User: The target, a YbjN domain-containing protein from the Terrabacteria group, presents a mixed surface. One side is a greasy helical patch (I57, L60, V61, L65, M68, L72). The other is an exposed strand edge, E38 to E48, dotted with charges. A binder must bury grease without stranding polar groups. What does the starting minibinder do about that?
Target sequence: MCPISAPESKRLAIAEFITRANYGMMIGNFELDFSDGEIRYKTGIDVEGDKLTSALINHLVYANLTMMDEYLPGIRAVIENNVFPQDAIAQIEQ
Starting binder: MEEEKIYRFNVNDFDEEDDEEEEDVEEYLEKLKKLLEDPNYDLEELLELTIKLLFKIVEKLRKEPGSYEVIFIFKTGGGRHYIEIIIRWKNN

Folding the sequences together gives this model.
């Protein structure tokens, strides 16, 4: 099985979709690799000069899982159903 | 230069004997809390507990079978502690 990827004809639409999605996010962001269309969600933190806590780890993990689950239908709508990115975002972020 | 450790796990491969474990999300959070109170915490133990926490959260949140690849990146060195978690879908 391969990771879901945006075909070349859909990469700009997906770029708009994830840009709109990322704007309101507090932790993490979607990424698109334009060379092969890979879509992924990344959370991370640099705690130089401070302490890593279990609460931070919990939030990083939850954000990853929930954001991926929440936005996947919109990504499929843009790629598979030719839904405009703004419409796909509106459906998710009501 | 920093050392980078990358771990890849498929969420669908995690469902067997661990369902018999008495530990839950809150228990793994408590273990992480105690581990992190030691300023010299073991990075491998941190990774192990974080992976177990992730799998327990997946068990709580999942409604339908699905395939995810989870990549953990821990970067240490030069006085930096950096954690990245990357989730990629796998299309069935």
């Amino acid at each position: 099985m391969c990771p879901i990827s945006a075909p070349e004809s859909k990469r700009l639409a997906i770029a708009e979709f994830i840009t709109r999605a990322n704007y309101g996010m507090m932790i993490g962001n979607f990424e698109l690799d334009f060379s092969d269309g890979e879509i992924r969600y990344k959370t991370g933190i640099d705690v130089e000069g401070d302490k890593l806590t279990s609460a931070l780890i919990n939030h990083l993990v939850y954000a990853n899982l929930t954001m991926m689950d929440e936005y996947l239908p919109g990504i499929r709508a843009v790629i598979e159903n030719n839904v405009f990115p703004q419409d796909a975002i509106a459906q998710i972020e009501q | 230069m920093e050392e980078e450790k990358i771990y890849r796990f498929n969420v669908n491969d995690f469902d067997e004997e661990d369902d018999e474990e008495e530990e839950d999300v809150e228990e793994y959070l408590e273990k992480l809390k105690k581990l992190l109170e030691d300023p010299n915490y073991d990075l491998e133990e941190l990774l192990e507990l974080t992976i177990k926490l992730l799998f327990k959260i997946v068990e709580k949140l999942r409604k339908e079978p699905g395939s995810y690849e989870v990549i953990f990146i821990f970067k240490t060195g030069g006085g930096r502690h950096y954690i990245e978690i990357i989730i990629r879908w796998k299309n069935n």

Model: It splits the work. Helix residues L29, L32, L36, L53, L54 and I57 cover the target's helices, while the binder's strand from R80 to K90 pairs with the target's strand edge. R80 and R88 sit opposite the acidic D46, E48 and E38. Bear in mind that every structure and outcome here comes from a model's prediction, not an experiment, so real binding remains unknown.

User: Trial 1 makes the mutations G79E/I86T. Loop residue G79 hardly meets the target's E48, and strand residue I86 packs against R40 and K42. For binding to the target, is the variant an upgrade or a downgrade?

Model: Neither; the prediction is a sideways move, so the working design stays as it is. E79 finds no lasting contact, and T86 keeps R40 but loses K42. Probably neither old side chain was contributing much.

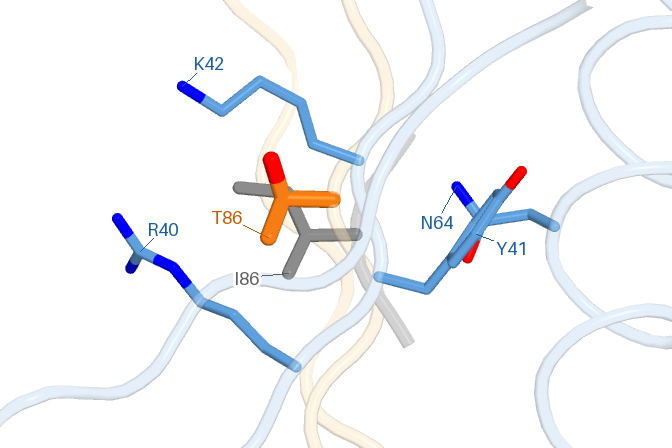
I86T in close-up, with the old side chain gray, the new one orange and the target's R40, Y41, K42 and N64 blue. In every panel, a dashed line is a polar contact in that particular model; the text goes by what most predictions agree on, which may be fewer bonds.

User: Trial 2 is Y68K/I83L. On the binder's strands, Y68 hydrogen-bonds to the target's D69, and I83 pairs through its backbone with I45. Does this leave the binding affinity intact?

Model: Yes, predicted affinity is about intact, and the working design is unchanged. K68 gives up the D69 bond and rests on L65. L83 keeps the backbone pairing and adds L60, as might be expected when one greasy side chain replaces another.

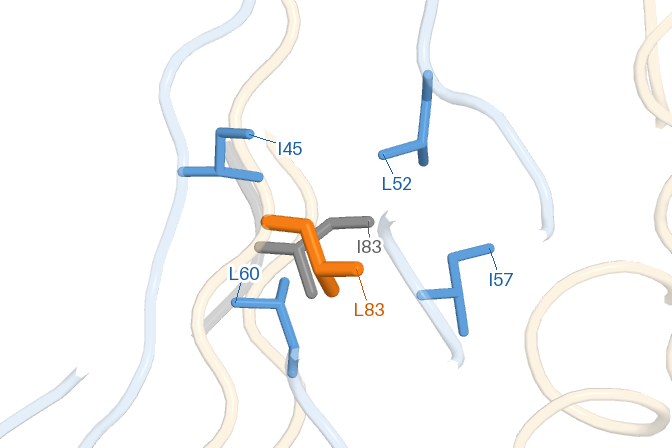
I83L in close-up, with the target's I45, L52, I57 and L60.

User: Trial 3 is H81T/R88K, both on the strand facing the target's edge. H81 pairs with V47 and packs on it; R88 packs on E38 and R40 and forms a salt bridge with E38. Does the variant lose affinity for the target?

Model: No, it is predicted to gain affinity, and it becomes the working design. T81 keeps its V47 contacts and adds L52. K88 keeps everything R88 had, presumably because the positive charge opposite E38 is preserved. The two mutations aren't separated, so neither earns the credit alone.

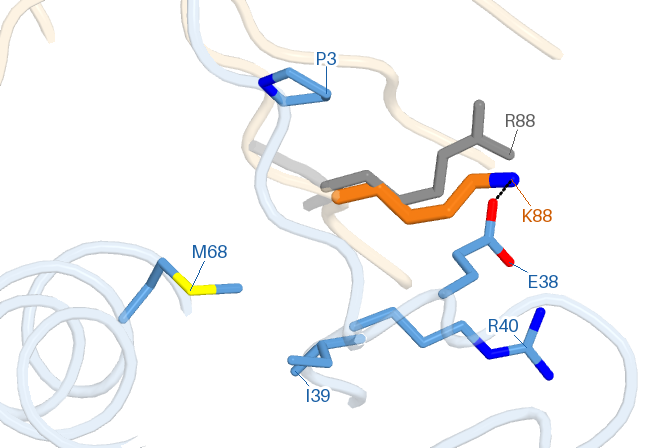
R88K in close-up, with the target's P3, E38, I39, R40 and M68.

User: Trial 4 adds I57Y/I87Q. Helix residue I57 packs on the target's V61, Y62 and L65; strand residue I87 pairs with the target's Y41 and packs on N64 and L65. Upgrade or downgrade?

Model: An upgrade, by prediction, and the new working design. Y57 keeps its greasy contacts and gains a hydrogen bond to N58. Q87 keeps the backbone pairing, and its side chain now hydrogen-bonds to N64, both side chain and backbone. A polar group probably suits that asparagine better than isoleucine did, though the pair was tested together.

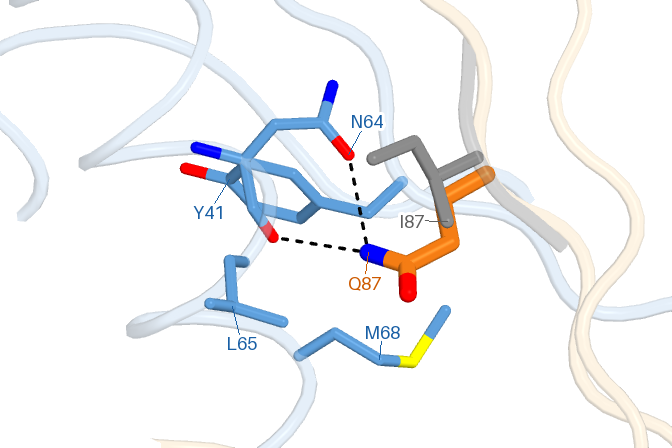
I87Q in close-up, with the target's Y41, N64, L65 and M68.

User: Trial 5 is Y57F/W89Y. Y57 has the contacts just described, and W89, near the strand's end, packs on the target's I4, M68, L72 and R76. Is affinity left intact?

Model: Yes, it is predicted to hold about level, and the working design stays. F57 loses the N58 bond and L65. Y89 loses M68 but hydrogen-bonds to R76. The likely reading is a trade, with polar contact lost at one site and gained at the other.

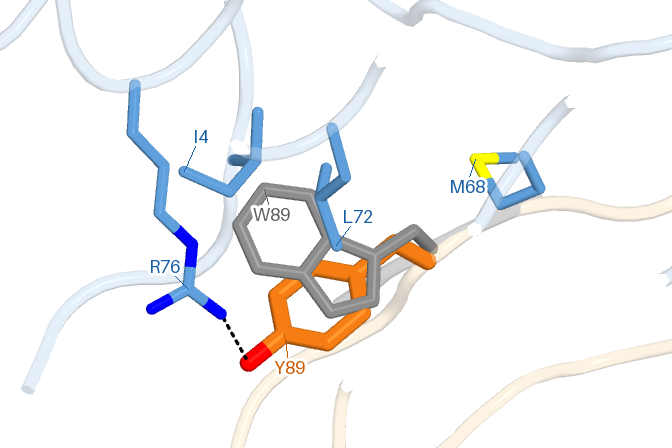
W89Y in close-up, with the target's I4, M68, L72 and R76.

User: Trial 6 is L61Y/Q87M. L61, at the end of the binder's second helix, packs on the target's Y62 and L65, and Q87 bonds to N64. Does the variant lose affinity?

Model: No, predicted affinity is preserved, roughly, and nothing is carried forward. Y61 only grazes D69, while M87 swaps its side-chain hydrogen bonds for packing on N64 and L65. The binder's R62 also loses its salt bridge with D69, so the contacts don't fully explain the even result.

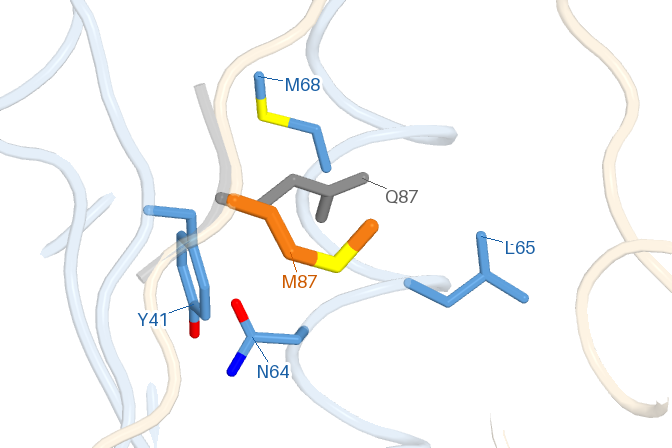
Q87M in close-up, with the target's Y41, N64, L65 and M68.

User: Trial 7 pairs Q87M with Y68M. Y68 now packs on the target's M68 and L72; Q87 is as before. Upgrade or downgrade?

Model: Neither; the model sees a sideways move, and the working design stands. The binder's M68 keeps the target's M68 but loses L72. M87 packs on N64, L65 and M68, and that added greasy contact may offset the lost hydrogen bonds.

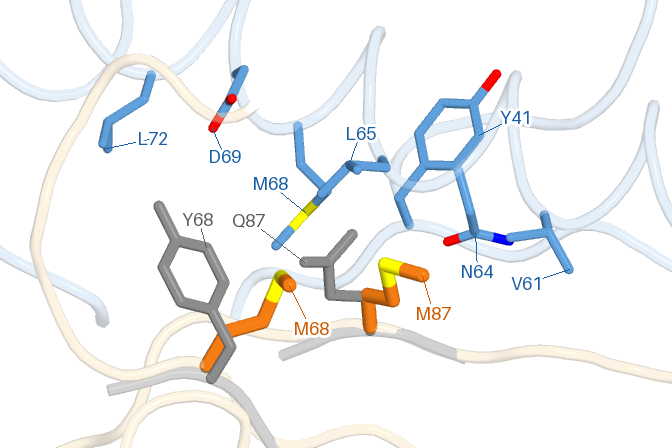
Y68M and Q87M in close-up, with the target's Y41, V61, N64, L65, M68, D69 and L72.

User: Trial 8 is R62N/T81K. Loop residue R62 packs on the target's L65 and forms a salt bridge with D69; T81 pairs with V47 and packs on it. Is affinity intact?

Model: No, predicted affinity drops, and the mutations are dropped too. N62 has no lasting contact, and K81 keeps only the backbone pairing. Losing the positive charge opposite D69 is a plausible cause, but T81K could share the blame.

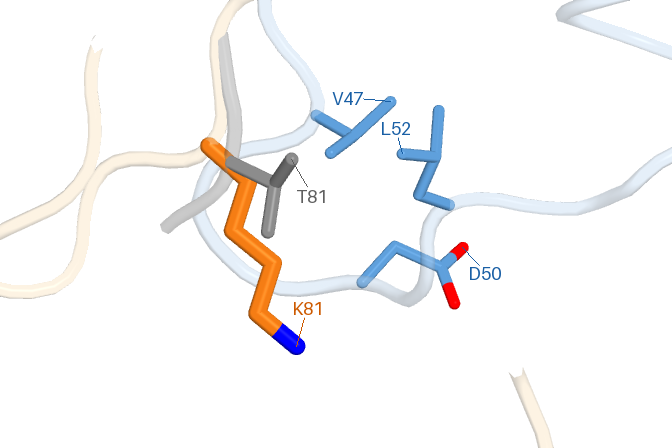
T81K in close-up, with the target's V47, D50 and L52.

User: Trial 9 brings W89Y back, now with Y82D. Strand residue Y82 packs on the target's D46, and W89 still covers I4, M68, L72 and R76. Does the variant lose affinity?

Model: No, it is predicted to gain affinity, and it becomes the working design. Y89 again trades M68 for a hydrogen bond to R76. D82 sits near D46, a like charge that doesn't explain a gain. Elsewhere, the binder's Y41 now hydrogen-bonds to the backbone of G49, and L46 reaches I57. Which mutation matters more is unresolved.

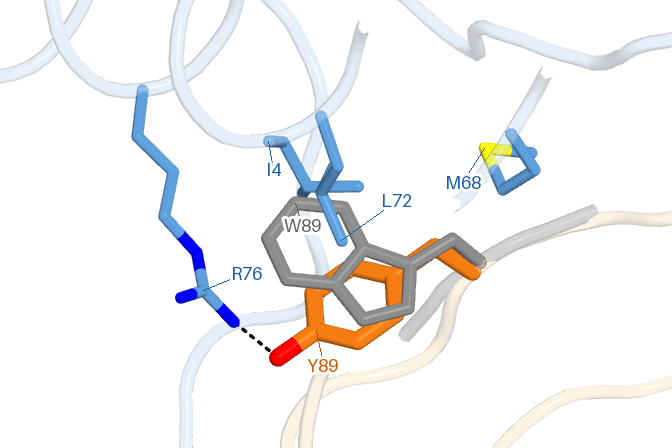
W89Y in close-up, with the target's I4, M68, L72 and R76.

User: Trial 10 is K33D/Q87M. K33, on the first helix, only brushes the target's S54; Q87 still bonds to N64 and packs on M68. Upgrade or downgrade?

Model: A downgrade, and a large one by prediction; the working design stays. D33 actually gains hydrogen bonds to S54, and M87 packs on N64, L65 and M68. However, the binder's Y41 loses G49 and L46 loses I57, which may be part of the cost.

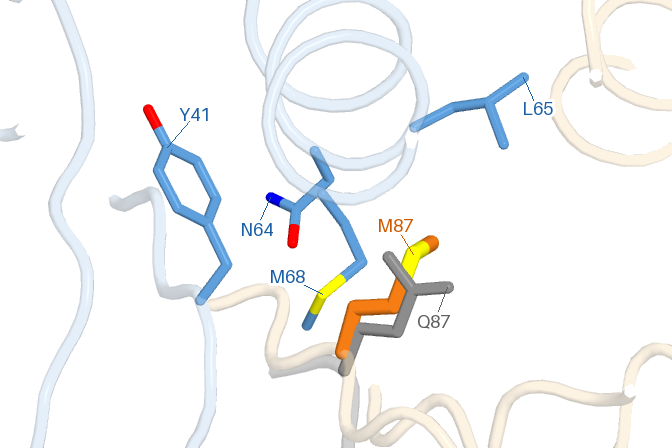
Q87M in close-up beside K33D, with the target's Y41, N64, L65 and M68.

User: Trial 11 is I83H/Q87M. I83 pairs with the target's I45 and packs on L52 and L60, while Q87 has the same contacts as before. Is affinity left intact?

Model: No, predicted affinity drops sharply, and neither mutation is kept. H83 barely reaches I45, and both positions lose their strand pairing. A polar histidine is probably a poor match for greasy L52 and L60, though Q87M clouds the comparison.

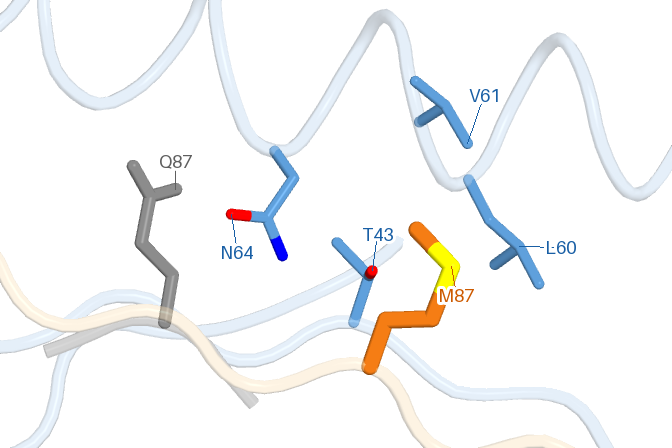
Q87M in close-up, the old binder laid onto the new pose, with the target's T43, L60, V61 and N64.

User: Trial 12 is L54T/Q87M. L54, on the second helix, packs on the target's V61; Q87 again faces N64. Does the variant lose affinity?

Model: Yes, much affinity is lost in the prediction, so the working design is retained. T54 still touches V61 and M87 keeps its strand pairing, yet the whole binder shifts. Threonine is smaller and less greasy than leucine, which may weaken that helix's hold.

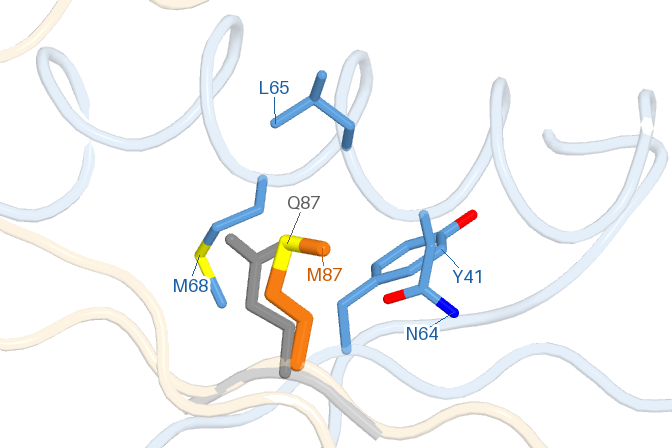
Q87M in close-up, with the target's Y41, N64, L65 and M68.

User: Trial 13 repeats L61Y/Q87M, now alongside D82 and Y89. L61 packs on the target's Y62, and Q87 keeps its N64 bonds. Upgrade or downgrade?

Model: A downgrade, predicted to be large, and not carried forward. The binder settles in a different place, where neither Y61 nor M87 has a lasting contact. The same pair was neutral in trial 6, so its effect depends on the surrounding design; the contacts don't say why.

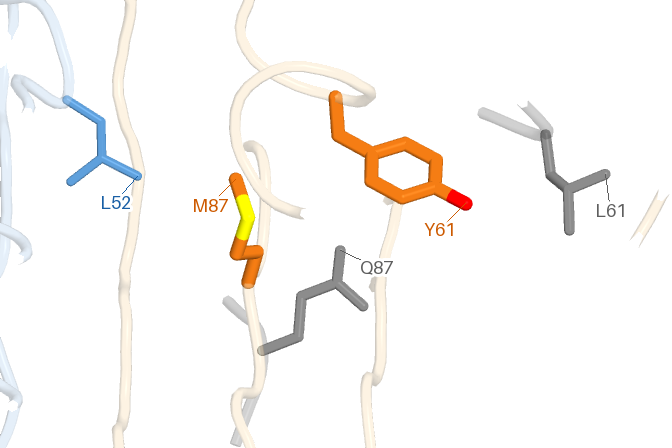
L61Y and Q87M in close-up, the old binder laid onto the new pose, with the target's L52.

User: Trial 14 is I83H/K90V. I83 has its pairing with I45 and its packing on L52 and L60; K90 has no lasting target contact. Is affinity intact?

Model: No, it is predicted to fall a long way, and the working design stays. H83 only grazes I45 and L52, and the binder shifts. V90 touches nothing, just as K90 did, so the loss more likely lies with histidine's poor fit among greasy neighbors.

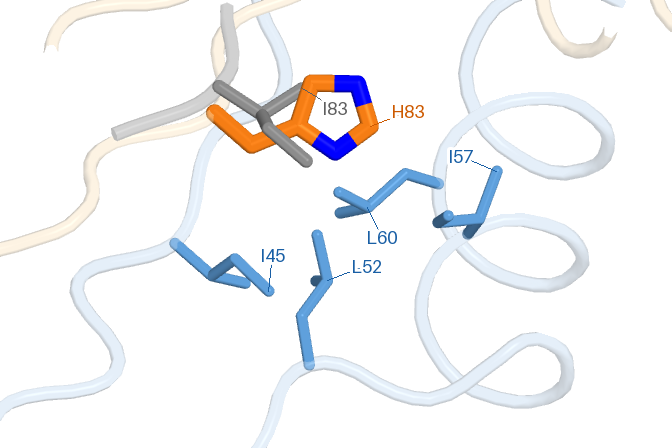
I83H in close-up, with the target's I45, L52, I57 and L60.

User: Trial 15 is Y57G/E64D. Y57 bonds to the target's N58 and packs on V61 and Y62; loop residue E64 packs on D69, L72 and P73 and forms a salt bridge with R76. Does the variant lose affinity?

Model: Yes, heavily, according to the prediction, and both mutations are discarded. G57 has no side chain to fill the space, and only faintly meets L65. D64 is shorter and loses R76, which probably adds to the damage.

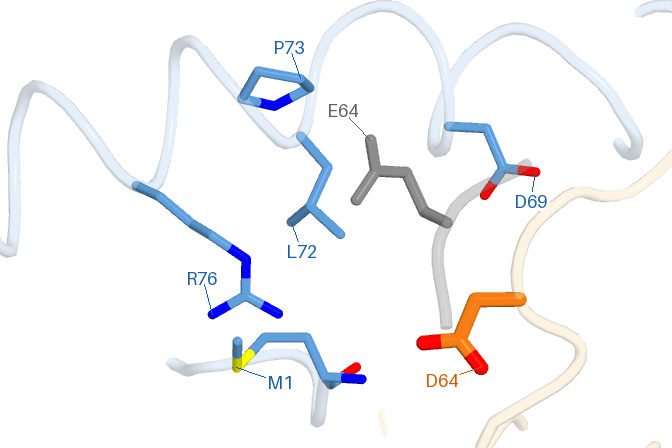
E64D in close-up, with the target's M1, D69, L72, P73 and R76.

User: Trial 16 is L46F/G79T. L46, on the second helix, packs on the target's I57, and G79 pairs through its backbone with G49. Upgrade or downgrade?

Model: A downgrade, again large in the model, with no change to the working design. T79 keeps its pairing, and F46 even adds L52. But the binder's L32 loses S54 and I57, perhaps because the bulkier ring crowds it.

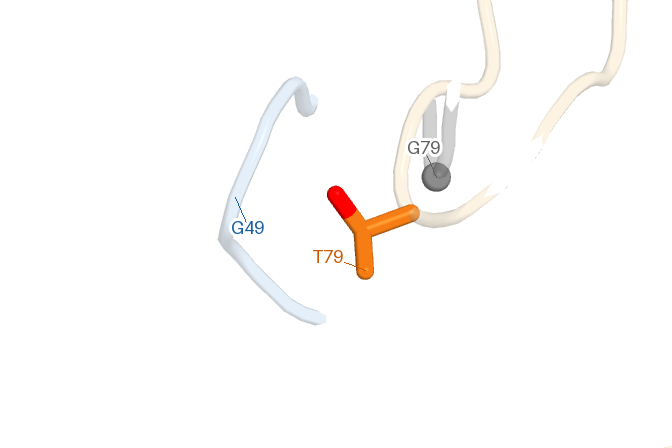
G79T in close-up, with the target's G49.

User: Trial 17 is T81N/Q87H. T81 pairs with the target's V47 and packs on L52; Q87 pairs with Y41 and bonds to N64. Is affinity left intact?

Model: No, affinity is predicted to drop steeply, and the working design holds. N81 keeps the pairing but swaps L52 for V47. H87 keeps one bond to N64 and packs on L65 and M68. With so much retained, the contacts don't account for the size of the loss.

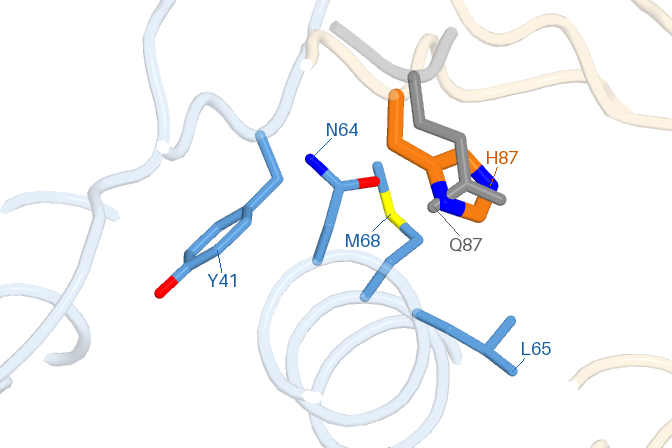
Q87H in close-up, with the target's Y41, N64, L65 and M68.

User: Trial 18 is Y68H/I86K. Y68 packs on the target's M68 and L72, and I86 on R40 and K42. Does the variant lose affinity?

Model: Yes, a great deal is lost in the prediction, and neither mutation is kept. H68 has no lasting contact. K86 forms a salt bridge with E31 but sits among R40 and K42, where another positive charge is probably unwelcome.

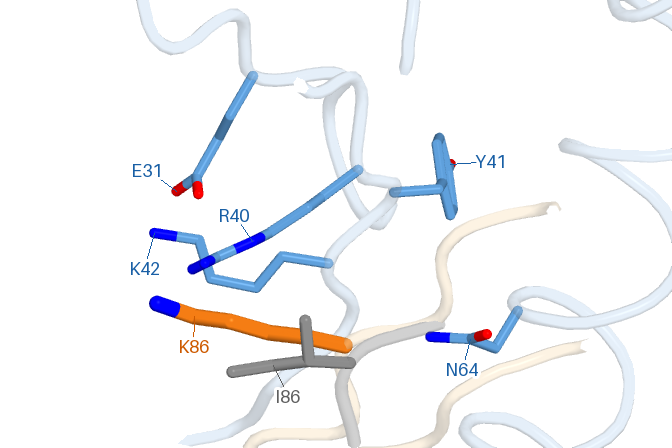
I86K in close-up, with the target's E31, R40, Y41, K42 and N64.

User: So which design finishes ahead?

Model: The one from trial 9, predicted to be far better than the start. It carries I57Y, H81T, Y82D, I87Q, R88K and W89Y.
Final binder: MEEEKIYRFNVNDFDEEDDEEEEDVEEYLEKLKKLLEDPNYDLEELLELTIKLLFKYVEKLRKEPGSYEVIFIFKTGGGRTDIEIIQKYKNN

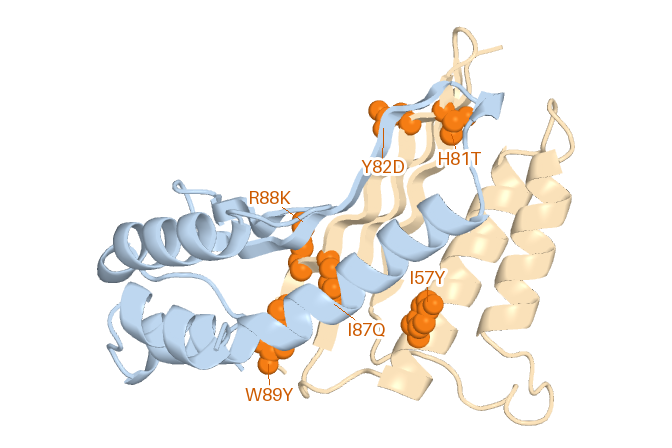
The whole final complex, target pale blue and binder pale orange, with the side chains that differ from the start as orange spheres.

User: What does this target want from a binder, then?

Model: The predictions favor three things. First, greasy helix residues against the target's helices: leucines at 29, 32, 36, 46, 53, 54 and 61, with a tyrosine at 57 that also bonds to N58. Phenylalanine at 57 sat in a neutral pair, glycine in a losing one.

Second, a strand that pairs with the target's edge. Position 83 wants a greasy side chain: leucine came out level with isoleucine, while histidine was in two large losses. Threonine suits 81 better than lysine or asparagine seemed to, and 89 accepts tryptophan or tyrosine. At 87, glutamine answers N64. Methionine there was neutral in two early pairs but present in four later losses, always with a partner, so the doubt remains.

Third, matched charge: R62 opposite D69, E64 opposite R76, and arginine or lysine at 88 opposite E38. Avoid adding positive charge at 86, near R40 and K42; threonine there was tolerated. D82 came in with a gain, but its place beside D46 is unexplained, so it isn't a rule to copy.